Designing a minibinder for deazaflavin-dependent nitroreductase

The binder covers a broad surface of deazaflavin-dependent nitroreductase from Actinomycetes: the start of the chain, an exposed strand edge, and neighbouring helices bearing aromatic and aliphatic side chains. The 87-residue binder lays a long loop along the strand and rests its helices nearby.

Target sequence: MIVHQVGAVTAIAASKAGQPELPGWYHNLRAHPDTTIEVGPDRREVHARIATDAERAALWPGFVAIFPAFDLYQRAIGTRPIPIVILEPR

Starting binder: EEEILAIIRIYIERIKELLRKIPDDRLARRVLRKLERMNRRALRRLYREAERMINENISYVRILDDPDGLEDRLDAFGDFMFMILSQ

All structures and binding effects here are computed estimates, and none has been tested by experiment. Each variant makes substitutions in the current lead, the best binder so far.

1. What do K21I and I63F do, where binder Lys21 grazes target Ala76 and binder Ile63 touches target Met1, Trp25 and Leu29? Result: Predicted affinity increases, and this variant becomes the current lead. Ile21 rests against Ala76, while Phe63 keeps the old contacts and adds target Ile12, Thr35 and Ile37. The ring probably fills this hydrophobic pocket better, although either substitution could be responsible.

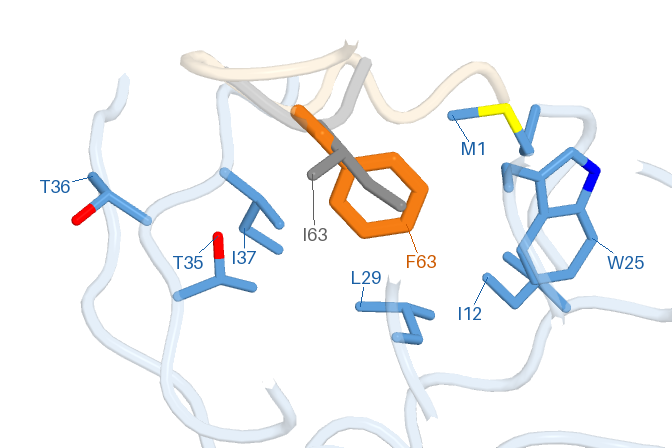
I63F is shown near target Met1, Trp25 and Ile37, with the old side chain gray, the new one orange and target residues blue. The close-ups each come from a single predicted structure, whose polar contacts are dashed; the text goes by what most predictions agree on, which may be fewer bonds.

2. Binder Asp25 touches target Leu72 and forms a salt bridge with Arg75, while binder Ser86 brushes target Pro68. What follows from D25L and S86H? Result: The variant is predicted to bind much worse. Leu25 keeps both neighbours and His86 meets Pro68, but the salt bridge disappears, a possible cost.

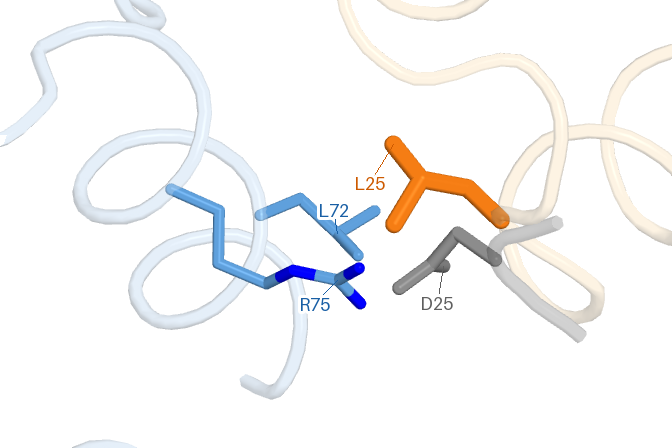
D25L is shown beside target Leu72 and Arg75.

3. How do I22R and F80A fare, given that binder Ile22 contacts target Arg75 and Ala76, and binder Phe80 contacts target Ile2 and Phe67? Result: They are expected to reduce affinity sharply. Arg22 hydrogen-bonds to the Arg75 backbone but brings two positive charges together, and Ala80 makes no lasting contact. Repulsion and lost packing may both contribute.

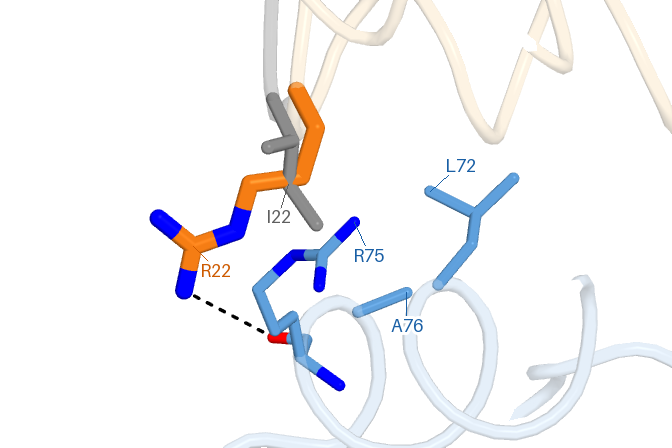
I22R is shown with target Leu72, Arg75 and Ala76.

4. What happens when F63Y adds a hydroxyl to the ring lying among target Met1, Trp25, Leu29 and Ile37? Result: Predicted affinity decreases. Tyr63 hydrogen-bonds to target Asn28 and the Trp25 backbone but leaves Ile12, Leu29, Thr35 and Ile37. The polar group apparently draws the ring out of its pocket.

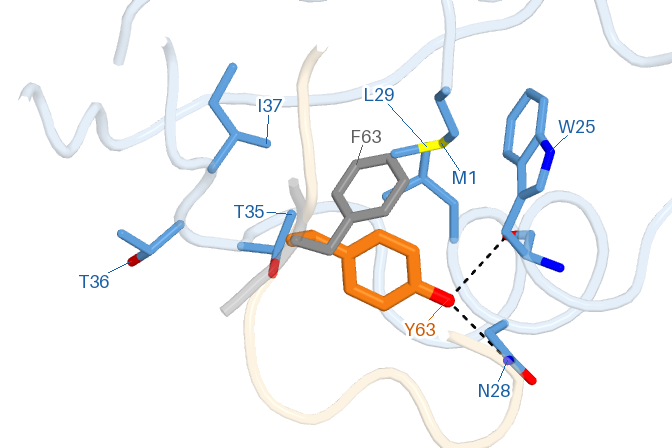
F63Y is shown among target Trp25, Asn28 and Leu29.

5. Binder Leu27 touches target Pro68, while binder Val61 pairs with the target Met1 backbone and contacts Val3, Ile37 and Val39. What do L27M and V61R do? Result: The pair is predicted to be deleterious. Met27 adds target Ala69, but Arg61 only skims target Glu38 and the binder shifts position. A long, charged side chain probably fits poorly in valine's nonpolar site.

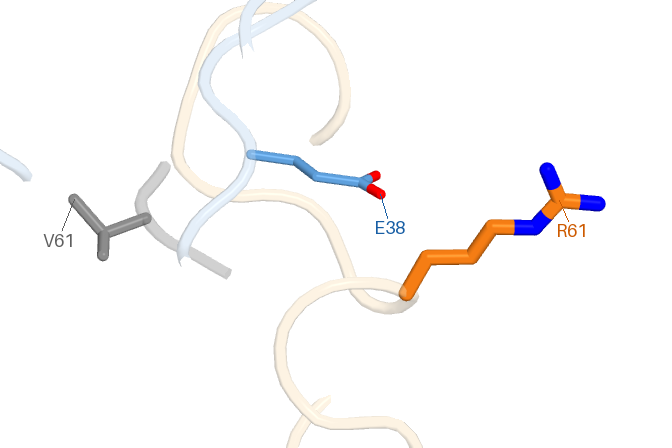
V61R is shown near target Glu38, with the old binder laid onto the new pose.

6. What if V61N changes that same valine, alongside A28W, where alanine grazes target Leu72, and M83W, where methionine contacts target Ile66 and Phe67? Result: Predicted affinity falls steeply. The modelled complex has no reliable arrangement, so contacts cannot explain the loss.

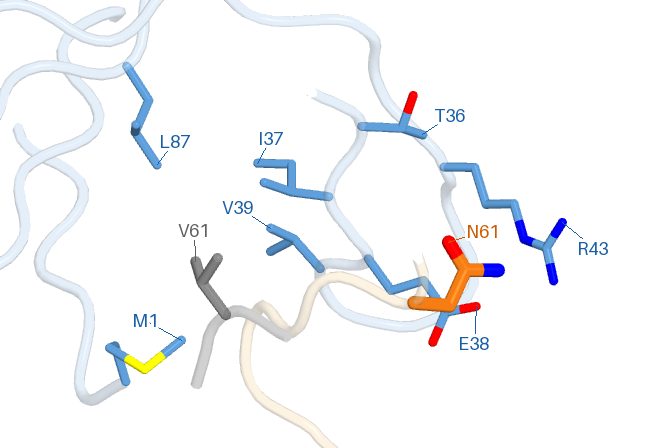
V61N is shown near target Met1, Ile37 and Val39, with the variant laid onto the earlier pose.

7. Binder Leu64 pairs with the target Thr36 backbone and touches Thr36, Glu38 and Arg43. How does L64I fare with D25N, at the bridge to target Arg75, and L27I, beside target Pro68? Result: The set is predicted to be roughly neutral and is not kept. Ile64 preserves the strand contacts, Ile27 barely reaches Pro68, and Asn25 loses the salt bridge, suggesting that the bridge is dispensable.

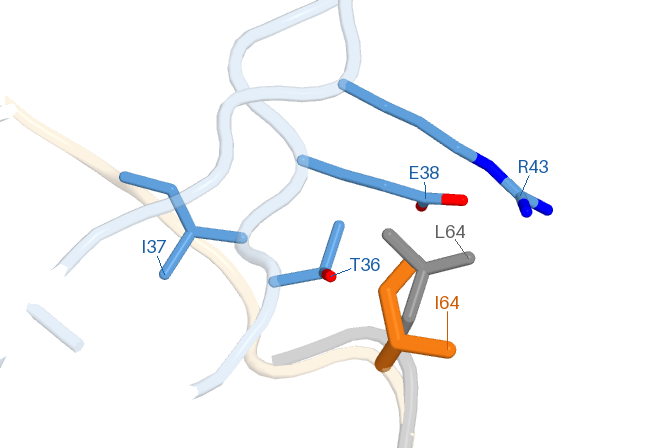
L64I is shown against target Thr36, Glu38 and Arg43.

8. What comes of D24P, L27Y and Y60F, whose original residues respectively graze target Arg75, touch Pro68 and touch Met1? Result: The variant is predicted to bind much more weakly. Pro24 has no stable contact, Tyr27 adds target Ala69 and Leu72, and Phe60 retains Met1. Packing around the binder's first helix rearranges, but no single cause stands out.

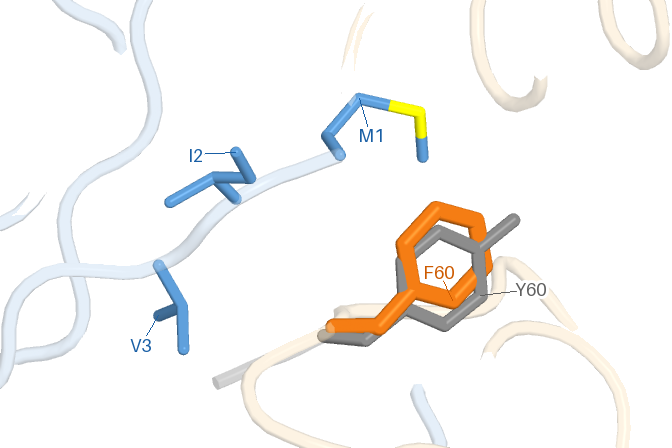
Y60F is shown beside target Met1, Ile2 and Val3.

9. What do I22M, beside target Arg75 and Ala76, and L64A, over target Thr36, Glu38 and Arg43, do together? Result: They are predicted to be strongly deleterious. Met22 adds target Leu72, while Ala64 keeps its backbone bond but loses Arg43. Alanine may cover too little of the strand.

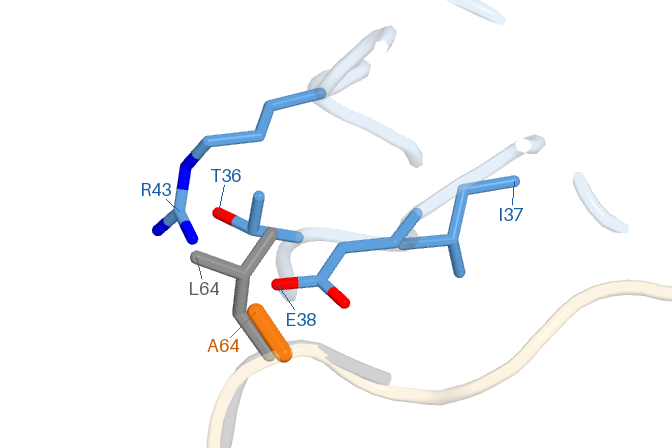
L64A is shown with target Thr36, Glu38 and Arg43.

10. Binder Leu18 contacts target Leu72 and Tyr73, binder Phe63 fills the pocket, and binder Asp66 skims its rim. What follows from L18A, F63V and D66T? Result: The variant is predicted to bind worse. Thr66 meets target Asn28, but Ala18 loses contact and Val63 reaches only target Met1 and Thr35. Reduced hydrophobic bulk is a likely cause.

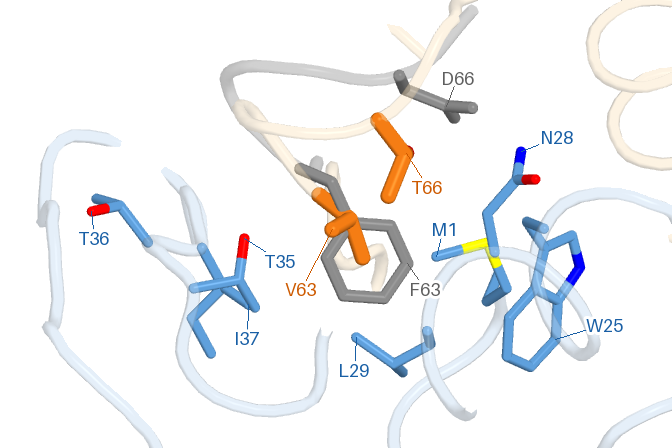
F63V and D66T are shown near target Met1, Asn28 and Thr35.

11. Binder Asp72, in the fourth helix, lies against target Met1 and Trp25. What does D72W do? Result: It is expected to reduce affinity greatly. Trp72 finds no steady partner, and binder Asp68 loses its hold on target Gly24 and Asn28. The large ring probably cannot fit where aspartate sits.

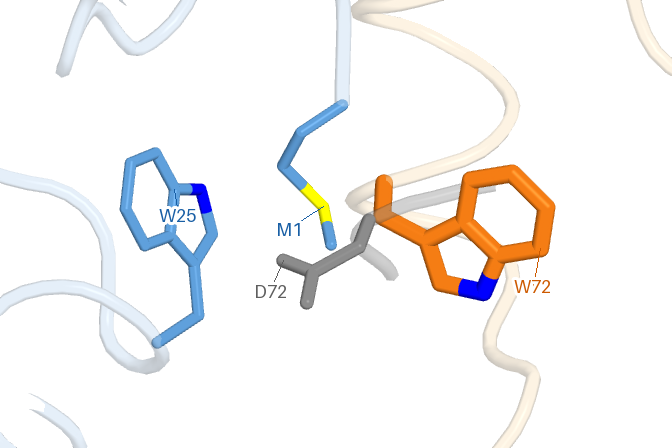
D72W is shown beside target Met1 and Trp25.

12. Binder Ser59 pairs with the target Val3 backbone and touches Phe67. How does S59Y fare with D25W, at the bridge to target Arg75, and L64T, over target Thr36? Result: Predicted affinity declines. Tyr59 adds target Ile66, Trp25 trades the salt bridge for packing, and Thr64 adds a hydrogen bond to Thr36. Lost contacts elsewhere, including binder Asp72 with target Trp25, may outweigh these gains.

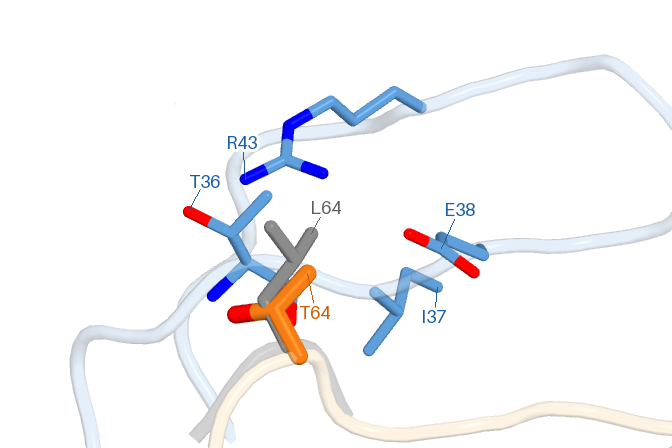
L64T is shown against target Thr36, Glu38 and Arg43.

13. Binder loop residue Asn57 touches target Val39 and hydrogen-bonds to the Gly40 backbone. What is the effect of N57Y? Result: The variant is predicted to bind more weakly. Tyr57 makes no lasting contact, suggesting that a compact amide suits this exposed backbone better.

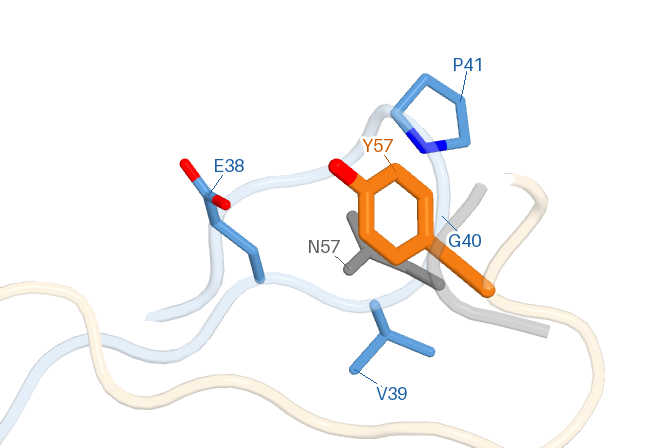
N57Y is shown near target Val39 and Gly40.

14. What does S59H alone do, where serine pairs with target Val3 and touches Phe67? Result: It is expected to enhance affinity, and the variant becomes the current lead. His59 keeps both contacts and adds target Ile66, while binder Tyr60 gains target Ile2. The ring plausibly covers more nonpolar surface. Tyrosine also reaches Ile66 in variant 12, where the other substitutions may mask a benefit.

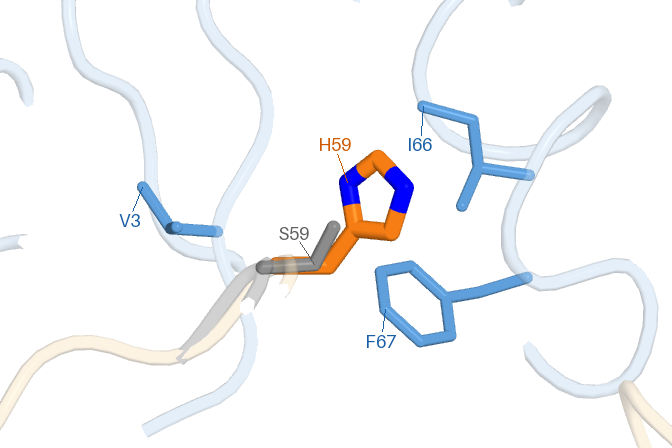
S59H is shown with target Val3, Ile66 and Phe67.

15. What happens with N57I, F82L and M83V, replacing residues that contact target Gly40, Pro68 and Ala69, and Ile66 and Phe67, respectively? Result: The combination is predicted to be highly deleterious. The binder cannot be placed with confidence, leaving the structural cause unknown.

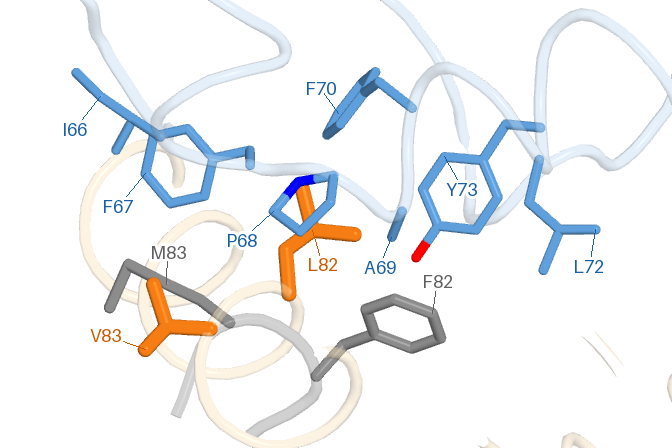
F82L and M83V are shown near target Ile66, Phe67 and Ala69, with the variant laid onto the earlier pose.

16. Binder Asn57 and Tyr60 hydrogen-bond to the backbones of target Gly40 and Met1, respectively. What do N57L and Y60M do? Result: Predicted affinity drops sharply. Both new side chains still touch those partners, but neither can supply the hydrogen bond, which may explain the loss.

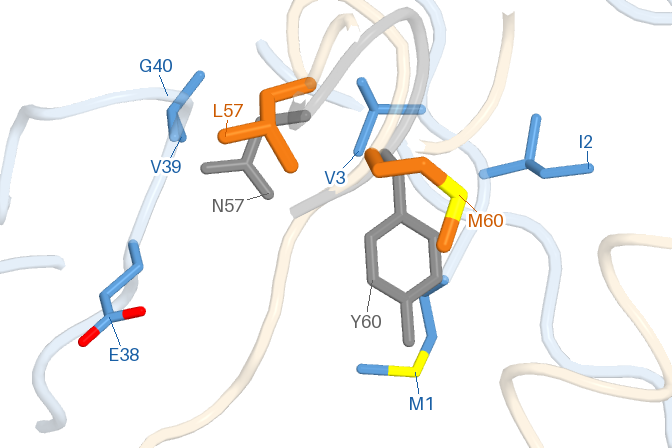
Y60M and N57L are shown with target Met1, Ile2 and Gly40.

17. How do L27Y, beside target Pro68, and Y60I, against target Met1 and Ile2, fare? Result: The variant is predicted to bind far worse. Tyr27 has no steady contact and Ile60 only brushes the target's first three residues. Lost packing at either position could be responsible.

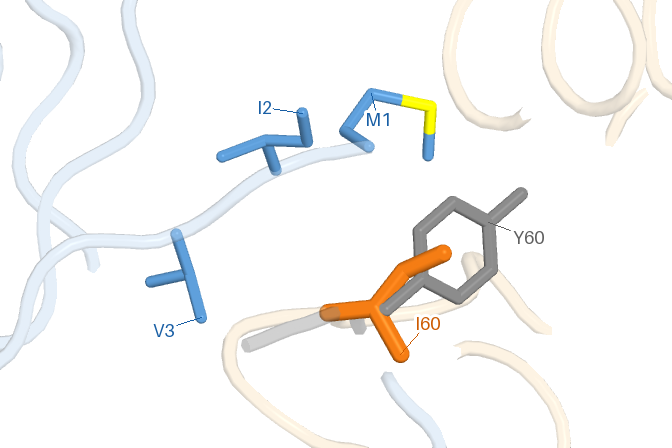
Y60I is shown beside target Met1, Ile2 and Val3.

18. Binder Ile21 and Ile22 touch target Ala76, and binder His59 covers target Ile66 and Phe67. What follows from I21K, I22V and H59S? Result: They are expected to reduce affinity. Lys21 and Val22 still reach Ala76, whereas Ser59 keeps only its backbone bond to target Val3. Losing the ring is a likely cause, consistent with variant 14.

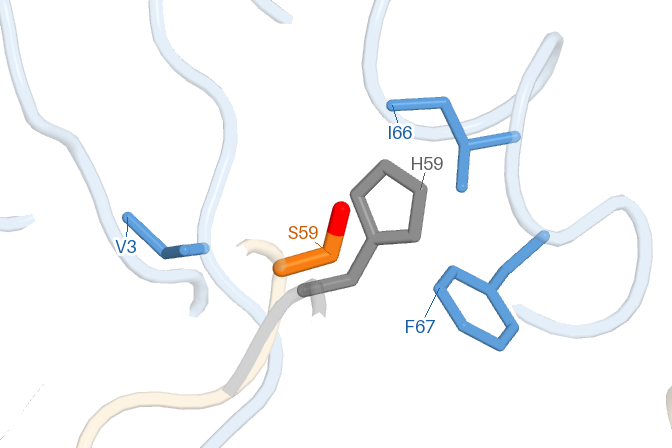
H59S is shown with target Val3, Ile66 and Phe67.

19. What do L18M, I21K and L64V do, replacing residues that touch target Leu72 and Tyr73, Ala76, and Thr36 and Arg43, respectively? Result: The variant is predicted to bind more tightly and becomes the current lead. Met18 reaches target Gly18 and Ala76, Lys21 loses contact, and Val64 keeps the strand pairing while also touching target Glu38. Binder Ile15 gains target Gln19, and binder Leu19 and Leu27 gain target Leu72. The helices may settle better, but no substitution can be credited alone.

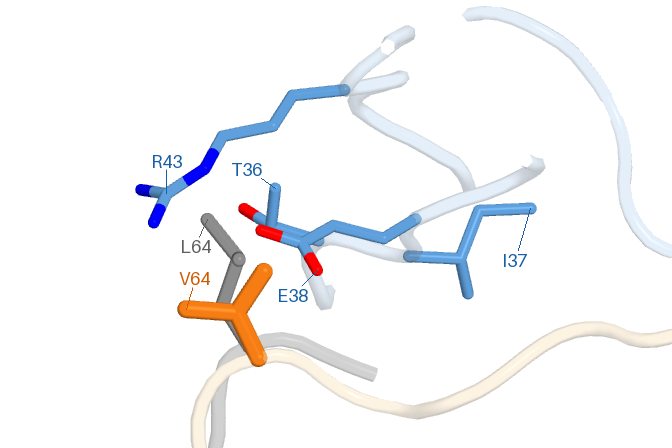
L64V is shown against target Thr36, Glu38 and Arg43.

Variant 19 is the best design overall. It differs from the start by L18M, S59H, I63F and L64V, and is predicted to bind far better, with a confidently modelled interface.

Final binder: EEEILAIIRIYIERIKEMLRKIPDDRLARRVLRKLERMNRRALRRLYREAERMINENIHYVRFVDDPDGLEDRLDAFGDFMFMILSQ

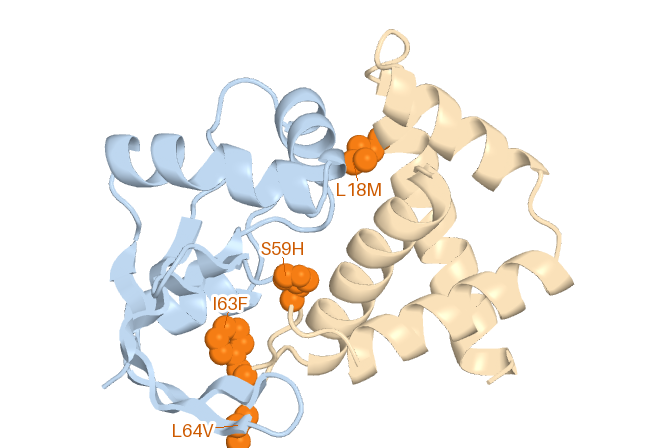
The final complex is shown with the target pale blue, the binder pale orange and side chains that differ from the start as orange spheres.

The predictions favor a binder loop, positions 59 to 64, that pairs its backbone with target Met1, Val3, Thr36 and Glu38. Its preferred side chains are histidine at 59, tyrosine at 60, valine at 61, phenylalanine in the pocket at 63 and a branched nonpolar residue at 64, with asparagine nearby at 57. Single substitutions support the choices at 57, 59 and 63, while the rest are inferred from combinations.

Around that loop, the predictions favor nonpolar binder residues at 18, 22, 80, 82 and 83 against the target surface from Phe67 to Ala76, and aspartate over tryptophan at binder position 72. They argue against polar groups at 61 or 63, positive charge beside target Arg75, and trimming hydrophobic contact residues to alanine.